Side chain replacements in a minibinder against ribosomal protein uS8c

A tryptophan closes the chain of our target, the small ribosomal subunit protein uS8c of seed plants. It sits in a strand, on a surface made mostly of strands and loops, and facing that surface we have a helical minibinder of 77 residues. Every structure and outcome here is a computed prediction, untested by experiment.

The target sequence is: MDTIANLITSIRNAYIVDKKIVRVTATRTNENIGRILLQEGFIKSIREHKDGQKSFLIFTLKYRKKKEKRITLKRISKPGRKIYSDFPNMPKVLGGMGIAIVSTSRGIMTDREARQKKIGGEILCYVW

The starting binder is: GGGDEVDFTPEENRRLYREFLRRYRPLLARVEREASEDAERRVFTAIIDSLSPEEAVHASFQFYRFLEILKRRRAAQ

This is the structural model for those sequences.
């Protein structure tokens, strides 16, 4: 039901057991979020894998040995309680070292991109 | 609608910031003392992870403001 919560849980569970790979259903939302995570350096790679008629996304997680840190994700908007922000008020996560992933009329993007494009949207999650 | 901290008056913003500082003083003191990205990340996680979504959005703004003020304070020394 909640695709974003499922994605967050899959990533957290993979880190808990020291897996390098996360497999999720290839939805447009998961692809767009995964592409942002890759673009922002939170994951190493993405590839698509088809298994018959079903498509999956394979995320290769990034382990930062030097910093001993794993990314943290927090869901912000929920299906029953959505949270919106206008572009001038788009929050900065951890002083800019993290991101907010935002769903806008122009697609899913980071808080930084939303401010640049001067569009507001639904805050999906924080990543830091 | 969600939280929009920039819509507050300057007086409301100052009040909310002071309240944030008081509420999280032990954690914020660690950030001041340790002066590291690791400390900032751990304290941010401790504050945000347990909050409701609306509270987390507001707290993230106040934490950003705290870091900016701290950075300016350190540069003045």
């Amino acid at each position: 039901m909640d695709t974003i919560a499922n994605l967050i849980t899959s990533i957290r569970n993979a880190y808990i057991v020291d897996k390098k790979i996360v497999r999720v259903t290839a939805t447009r939302t998961n692809e767009n979020i995964g592409r942002i995570l890759l673009q922002e350096g939170f994951i190493k790679s993405i590839r698509e894998h088809k298994d018959g008629q079903k498509s999956f996304l394979i995320f290769t997680l990034k382990y930062r040995k030097k910093k001993e840190k794993r990314i943290t994700l927090k869901r912000i908007s929920k299906p029953g309680r959505k949270i919106y922000s206008d572009f001038p008020n788009m929050p900065k996560v951890l002083g800019g070292m993290g991101i907010a992933i935002v769903s806008t009329s122009r697609g899913i993007m980071t808080d930084r991109e939303a401010r640049q494009k001067k569009i507001g949207g639904e805050i999906l999650c924080y990543v830091w | 609608g969600g939280g929009d901290e920039v819509d507050f008056t300057p007086e409301e913003n100052r009040r909310l910031y002071r309240e944030f500082l008081r509420r999280y003083r032990p954690l914020l003191a660690r950030v001041e003392r340790e002066a590291s990205e690791d400390a900032e990340r751990r304290v941010f996680t401790a504050i945000i992870d347990s909050l409701s979504p609306e509270e987390a959005v507001h707290a993230s703004f106040q934490f950003y403001r705290f870091l900016e003020i701290l950075k300016r304070r350190r540069a003045a020394q």

At the outset, the binder's second helix lies across target Trp128, Leu94 and Lys74, while its third helix meets target Tyr126, Arg81 and the stretch from Asn89 to Gly95. Each variant is made from the best design so far, which we call the template, and is compared with it.

We begin in the binder's third helix with Phe61 to Ile, which is expected to reduce affinity sharply. The phenylalanine ring rests against target Asn89 and Pro91, whereas with isoleucine the binder cannot be placed reliably. A shorter, branched side chain may be unable to cover the same surface.

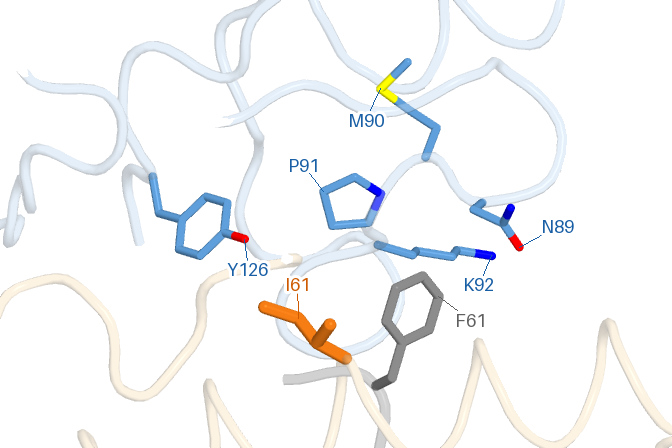
Binder Phe61 to Ile near target Asn89 and Pro91, with the old side chain in gray, the new one in orange and target residues in blue. Throughout, dashed lines are the polar contacts of just the one model drawn; only those that persist from model to model count as bonds in the text.

Val6 to Asn, in the binder's opening loop, leaves predicted affinity about the same. Valine leans on target Asn89, and asparagine hydrogen bonds to it instead. The exchange seems to be an even one, and the template keeps valine.

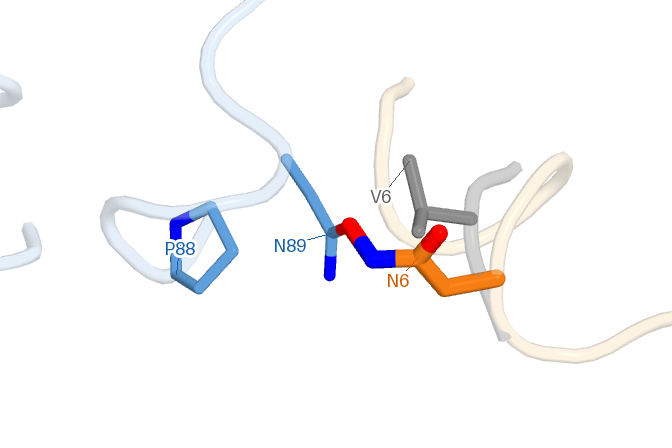
Binder Val6 to Asn beside target Pro88 and Asn89.

Val57 to Phe, in the third helix, is strongly disfavored by the calculation. Valine only grazes target Ile76, Ile83, Pro91, Ile123 and Tyr126, which might suggest a hydrophobic hollow with room to spare. Yet the variant has no dependable bound arrangement, so the ring is probably more than that space can hold.

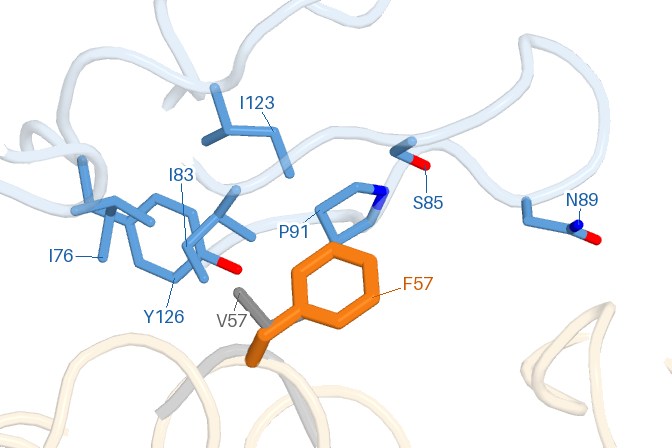
Binder Val57 to Phe, laid onto the template's pose among target Ile76, Ile83, Pro91, Ile123 and Tyr126.

Phe44 to Tyr, in the second helix, is expected to give a much weaker binder. Phenylalanine nestles against target Val93, Leu94 and Trp128, and adding a hydroxyl leaves no convincing complex. A likely reason is that the hydroxyl must shed water to enter this greasy patch and finds no partner there.

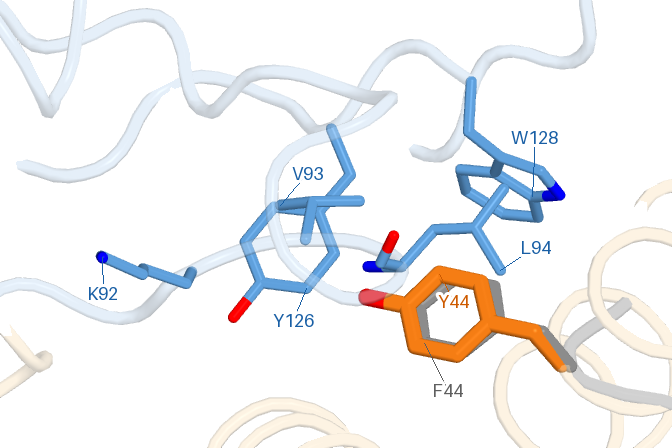
Binder Phe44 to Tyr, superimposed on the template's pose beside target Val93, Leu94 and Trp128.

Phe61 to Arg is expected to enhance affinity greatly. Arginine still lies against target Asn89 and Pro91, and it adds hydrogen bonds to Ser85 and the backbone of Asn89. Nearby, binder Tyr64 gains a hydrogen bond to target Lys92. Arginine appears to suit this partly polar spot because its long stem substitutes for the ring while its tip donates hydrogen bonds. This variant becomes the template.

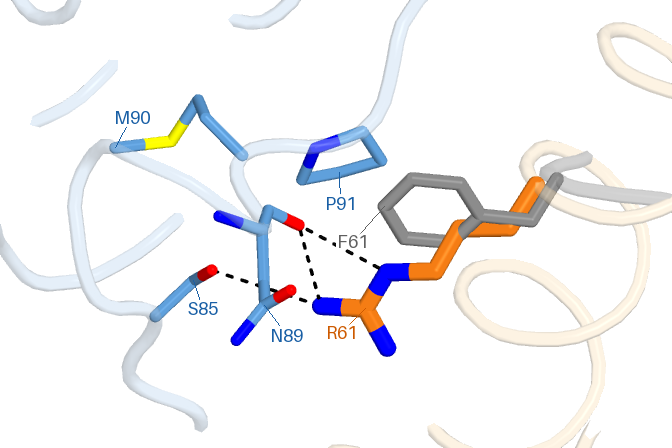
Binder Phe61 to Arg with target Ser85, Asn89 and Pro91.

Now we pair Ser52 to Glu, in the loop before the third helix, with Ala56 to Trp, inside that helix. The predicted effect is strongly negative. Serine only brushes target Lys74, alanine sits directly against it, and the variant finds no trustworthy placement. Crowding by tryptophan is plausible, although we cannot separate the two replacements.

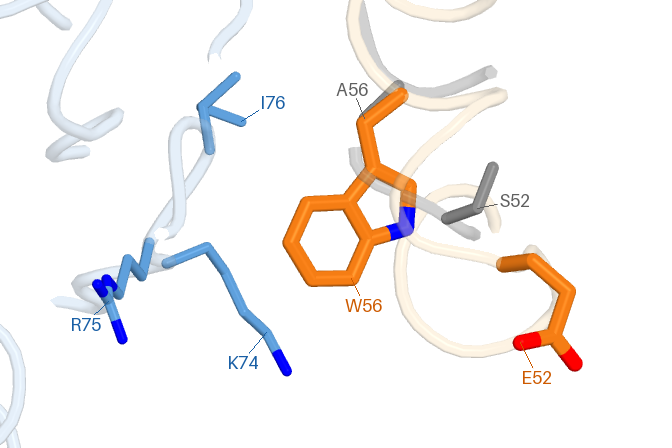
Binder Ser52 to Glu and Ala56 to Trp near target Lys74, Arg75 and Ile76.

Ala56 to Ile, on its own, underperforms in silico. Isoleucine keeps the contact with target Lys74 and also reaches Ile76 and Tyr126, and new contacts appear elsewhere, including a salt bridge from binder Asp38 to target Lys69. However, binder Leu51 loses its backbone hydrogen bond to Lys74, and binder Arg61 lets go of target Ser85 and Pro91. The extra bulk seems to shift the binder at the expense of more useful interactions, so alanine stays.

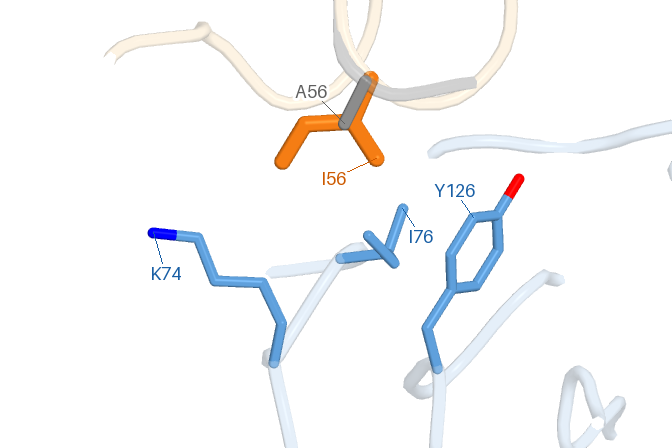
Binder Ala56 to Ile with target Lys74, Ile76 and Tyr126.

With Leu51 to Glu, in the loop between the second and third helices, we expect a far weaker binder. Leucine has a backbone hydrogen bond to target Lys74, and although an acid near a lysine sounds attractive, the modelled complex becomes unreliable. Glutamate has the same backbone, so that bond does not explain the result. Perhaps the leucine side chain helps hold the loop in shape.

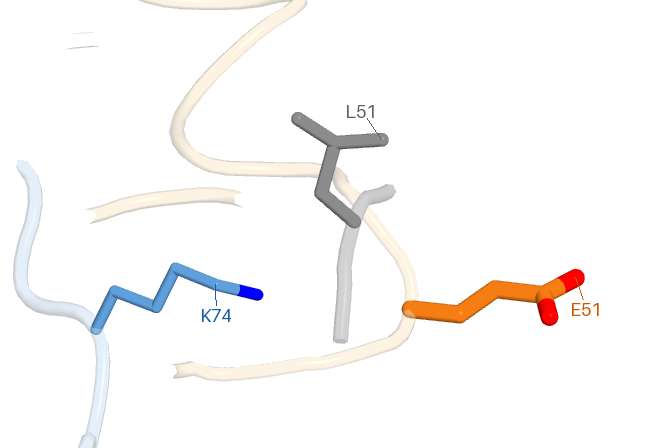
Binder Leu51 to Glu, laid onto the template's pose next to target Lys74.

Tyr64 to Phe, in the third helix, is essentially neutral in the calculation. The ring still rests on target Lys92 and Gly95, but the hydrogen bond to Lys92 is gone. That bond apparently contributes little, as is common where water competes for the same groups. The template is unchanged.

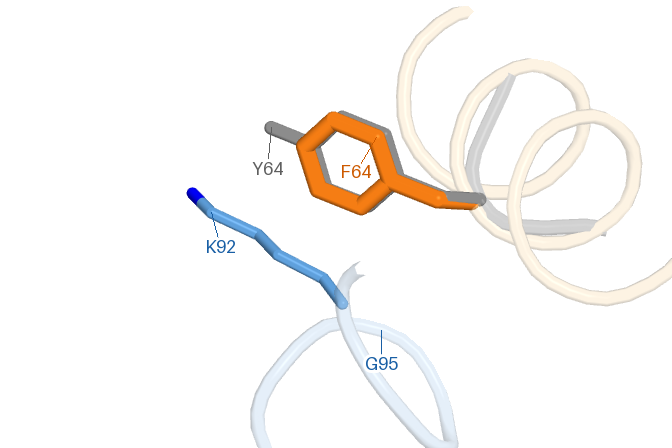
Binder Tyr64 to Phe beside target Lys92 and Gly95.

Combining Val57 to Leu with Arg61 to Ser is expected to reduce affinity substantially. Binder position 57 trades its contact with target Ile123 for Ile83, and serine keeps none of arginine's contacts with Ser85, Asn89 and Pro91. A new backbone hydrogen bond between binder Ile48 and target Lys74 does not compensate. Losing arginine's reach is a likely cause, though leucine may share the blame.

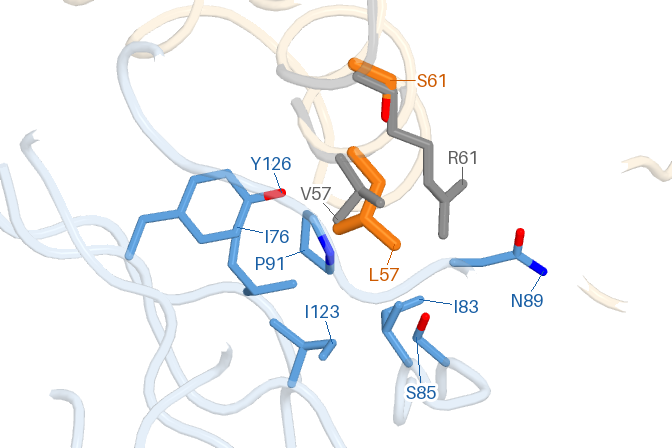
Binder Val57 to Leu and Arg61 to Ser among target Ile83, Ser85, Asn89, Pro91 and Ile123.

Back in the opening loop, Phe8 to Val outperforms the template in silico. Neither side chain has a lasting contact with the target, so the effect looks indirect. Binder Asp4 gains a salt bridge to target Arg81, along with backbone-to-backbone hydrogen bonds to Lys82 and Tyr84. The smaller residue may let the loop settle alongside the target's strand. We carry Val8 forward with Arg61.

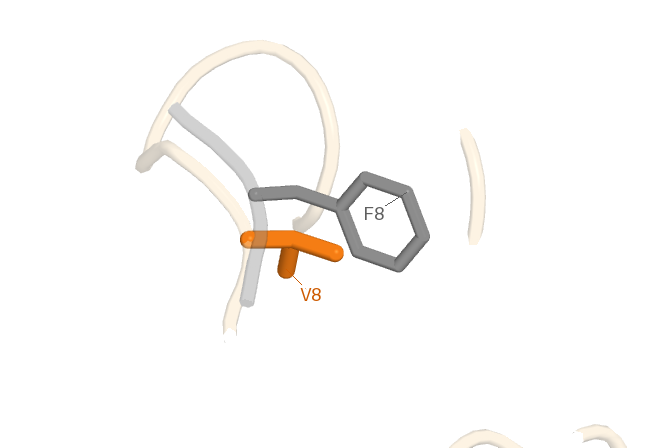
Binder Phe8 to Val, with no target residue close enough to be drawn.

Asp49 to Gln, in the second helix, together with Ala56 to Trp, is heavily disfavored by the calculation. In the template both positions engage target Lys74, aspartate through a backbone hydrogen bond and alanine through close packing. The variant yields no reliable complex. Both variants containing Trp56 therefore fare badly, which fits a shortage of room there, but neither isolates the tryptophan.

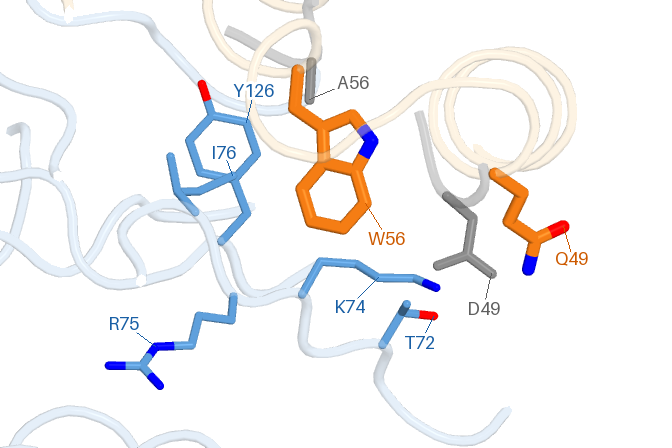
Binder Asp49 to Gln and Ala56 to Trp near target Thr72, Lys74, Ile76 and Tyr126.

For Arg61 to Asn, the predicted effect is negative. Asparagine still touches target Pro91, but gives up the packing on Asn89 and the hydrogen bonds to Ser85 and the Asn89 backbone. It is polar, but presumably too short to span this site.

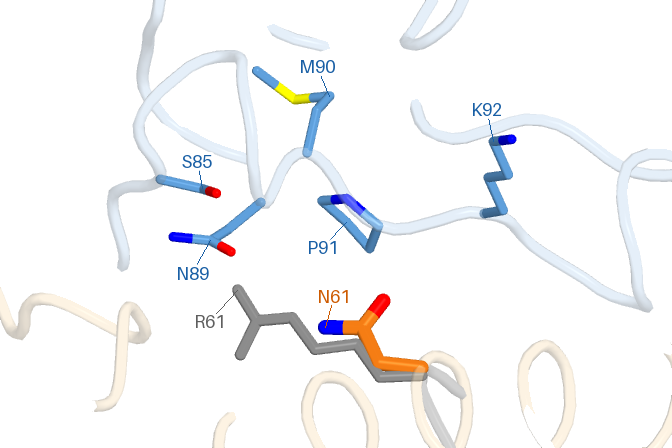
Binder Arg61 to Asn with target Ser85, Asn89 and Pro91.

Arg61 to His underperforms in silico by a wide margin. Histidine retains the contact with target Pro91 and the bond to the Asn89 backbone, while losing the Ser85 bond and the packing against Asn89. The opening loop also loosens, as binder Asp4 loses its backbone pairing with target Lys82 and Tyr84, and binder Val6 leaves target Ile83. These wider losses may explain why histidine fares worse than asparagine despite keeping a hydrogen bond.

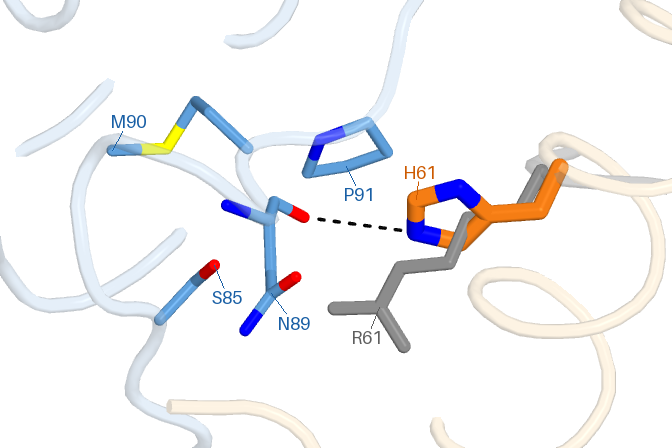
Binder Arg61 to His with target Ser85, Asn89 and Pro91.

The variant joining Leu51 to Tyr with Arg61 to Leu is expected to be a much weaker binder. The template engages target Lys74 from the first position and Ser85, Asn89 and Pro91 from the second, while the variant has no credible placement. A leucine side chain cannot supply arginine's hydrogen bonds, and tyrosine may disturb the loop. Either or both could be responsible.

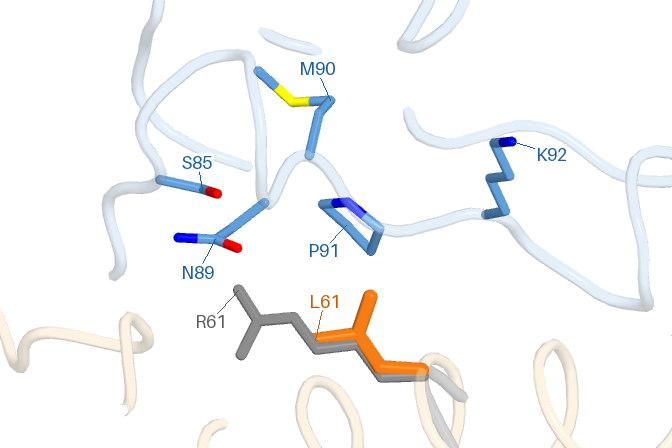
Binder Arg61 to Leu near target Ser85, Asn89 and Pro91.

Ile48 to Met, in the second helix, combined with Tyr64 to Ser, is favored by the calculation. Methionine keeps isoleucine's packing on target Lys74 and Trp128 and adds a backbone hydrogen bond to Lys74. Serine hydrogen bonds to the backbone of target Lys92 and Gly95, the residues on which the tyrosine ring rests in the template.

The surrounding interface adjusts as well. Binder Ser60 switches its hydrogen bond from target Tyr126 to the Lys92 backbone, binder Val8 gains a backbone hydrogen bond to target Asn89, and binder Glu40 meets target Met97. Meanwhile, binder Thr45 loses its packing on Trp128, and binder Asp49 its backbone bond to Lys74. A flexible methionine and a small serine may allow a closer fit, but neither can take the credit alone. Both enter the template.

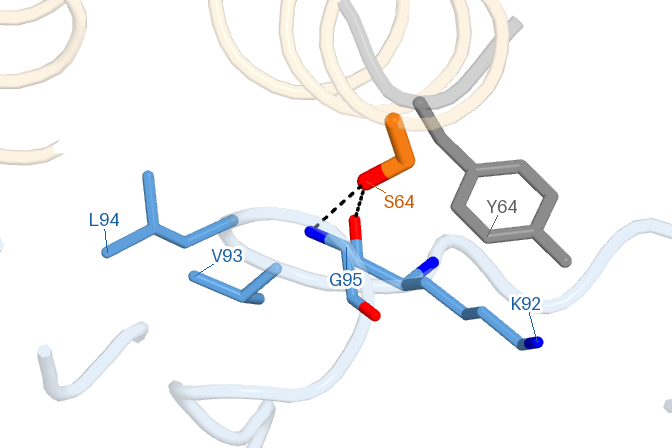
Binder Tyr64 to Ser beside the target loop from Lys92 to Gly95.

Glu5 to Arg, in the opening loop, makes no appreciable difference to predicted affinity. Glutamate has no persistent partner, whereas arginine lies against target Tyr84. Elsewhere, packing is lost between binder Met48 and target Lys74, and between binder Arg61 and target Asn89 and Pro91. The gain and losses may cancel, and we keep glutamate.

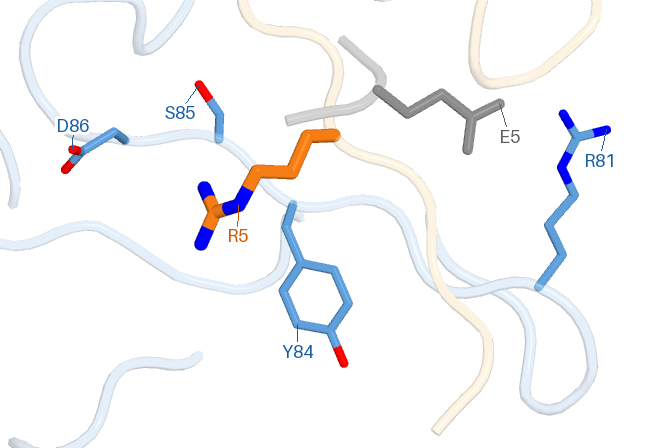
Binder Glu5 to Arg near target Arg81, Tyr84, Ser85 and Asp86.

The best design overall thus carries Phe8 to Val, Ile48 to Met, Phe61 to Arg and Tyr64 to Ser. Its interface is modelled with confidence, and it is expected to be a much stronger binder than the starting design.

Its sequence is: GGGDEVDVTPEENRRLYREFLRRYRPLLARVEREASEDAERRVFTAIMDSLSPEEAVHASRQFSRFLEILKRRRAAQ

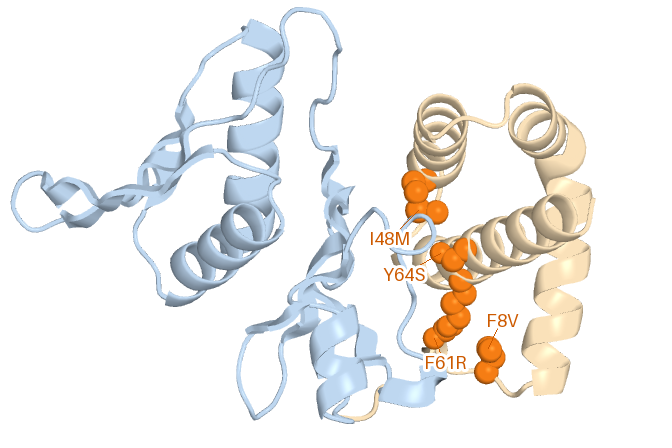
The whole final complex, with the target in pale blue, the binder in pale orange and the side chains that differ from the start as orange spheres.

So what does this target want from a binder? Around target Val93, Leu94 and Trp128, the predictions favor nonpolar side chains: phenylalanine without an added hydroxyl at binder position 44, and methionine at 48, spanning target Trp128 and Lys74. At binder position 61 they favor arginine over every alternative tried, probably because it can lie along target Asn89 and Pro91 and still offer hydrogen bonds. At binder position 64 they accept either aromatic ring tested and, in company with Met48, prefer a serine that bonds to the backbone of the target loop.

The predictions also favor compact residues, with alanine at binder position 56 against target Lys74, valine at 57 against target Pro91 and Ile123, and valine at 8 in the opening loop. They support keeping binder Leu51, with its backbone bond to Lys74. What they disfavor is added bulk at 56 or 57, a polar tip at 44, an acid at 51 and a shorter side chain at 61. On this surface, a new contact has to be weighed against whatever it displaces elsewhere.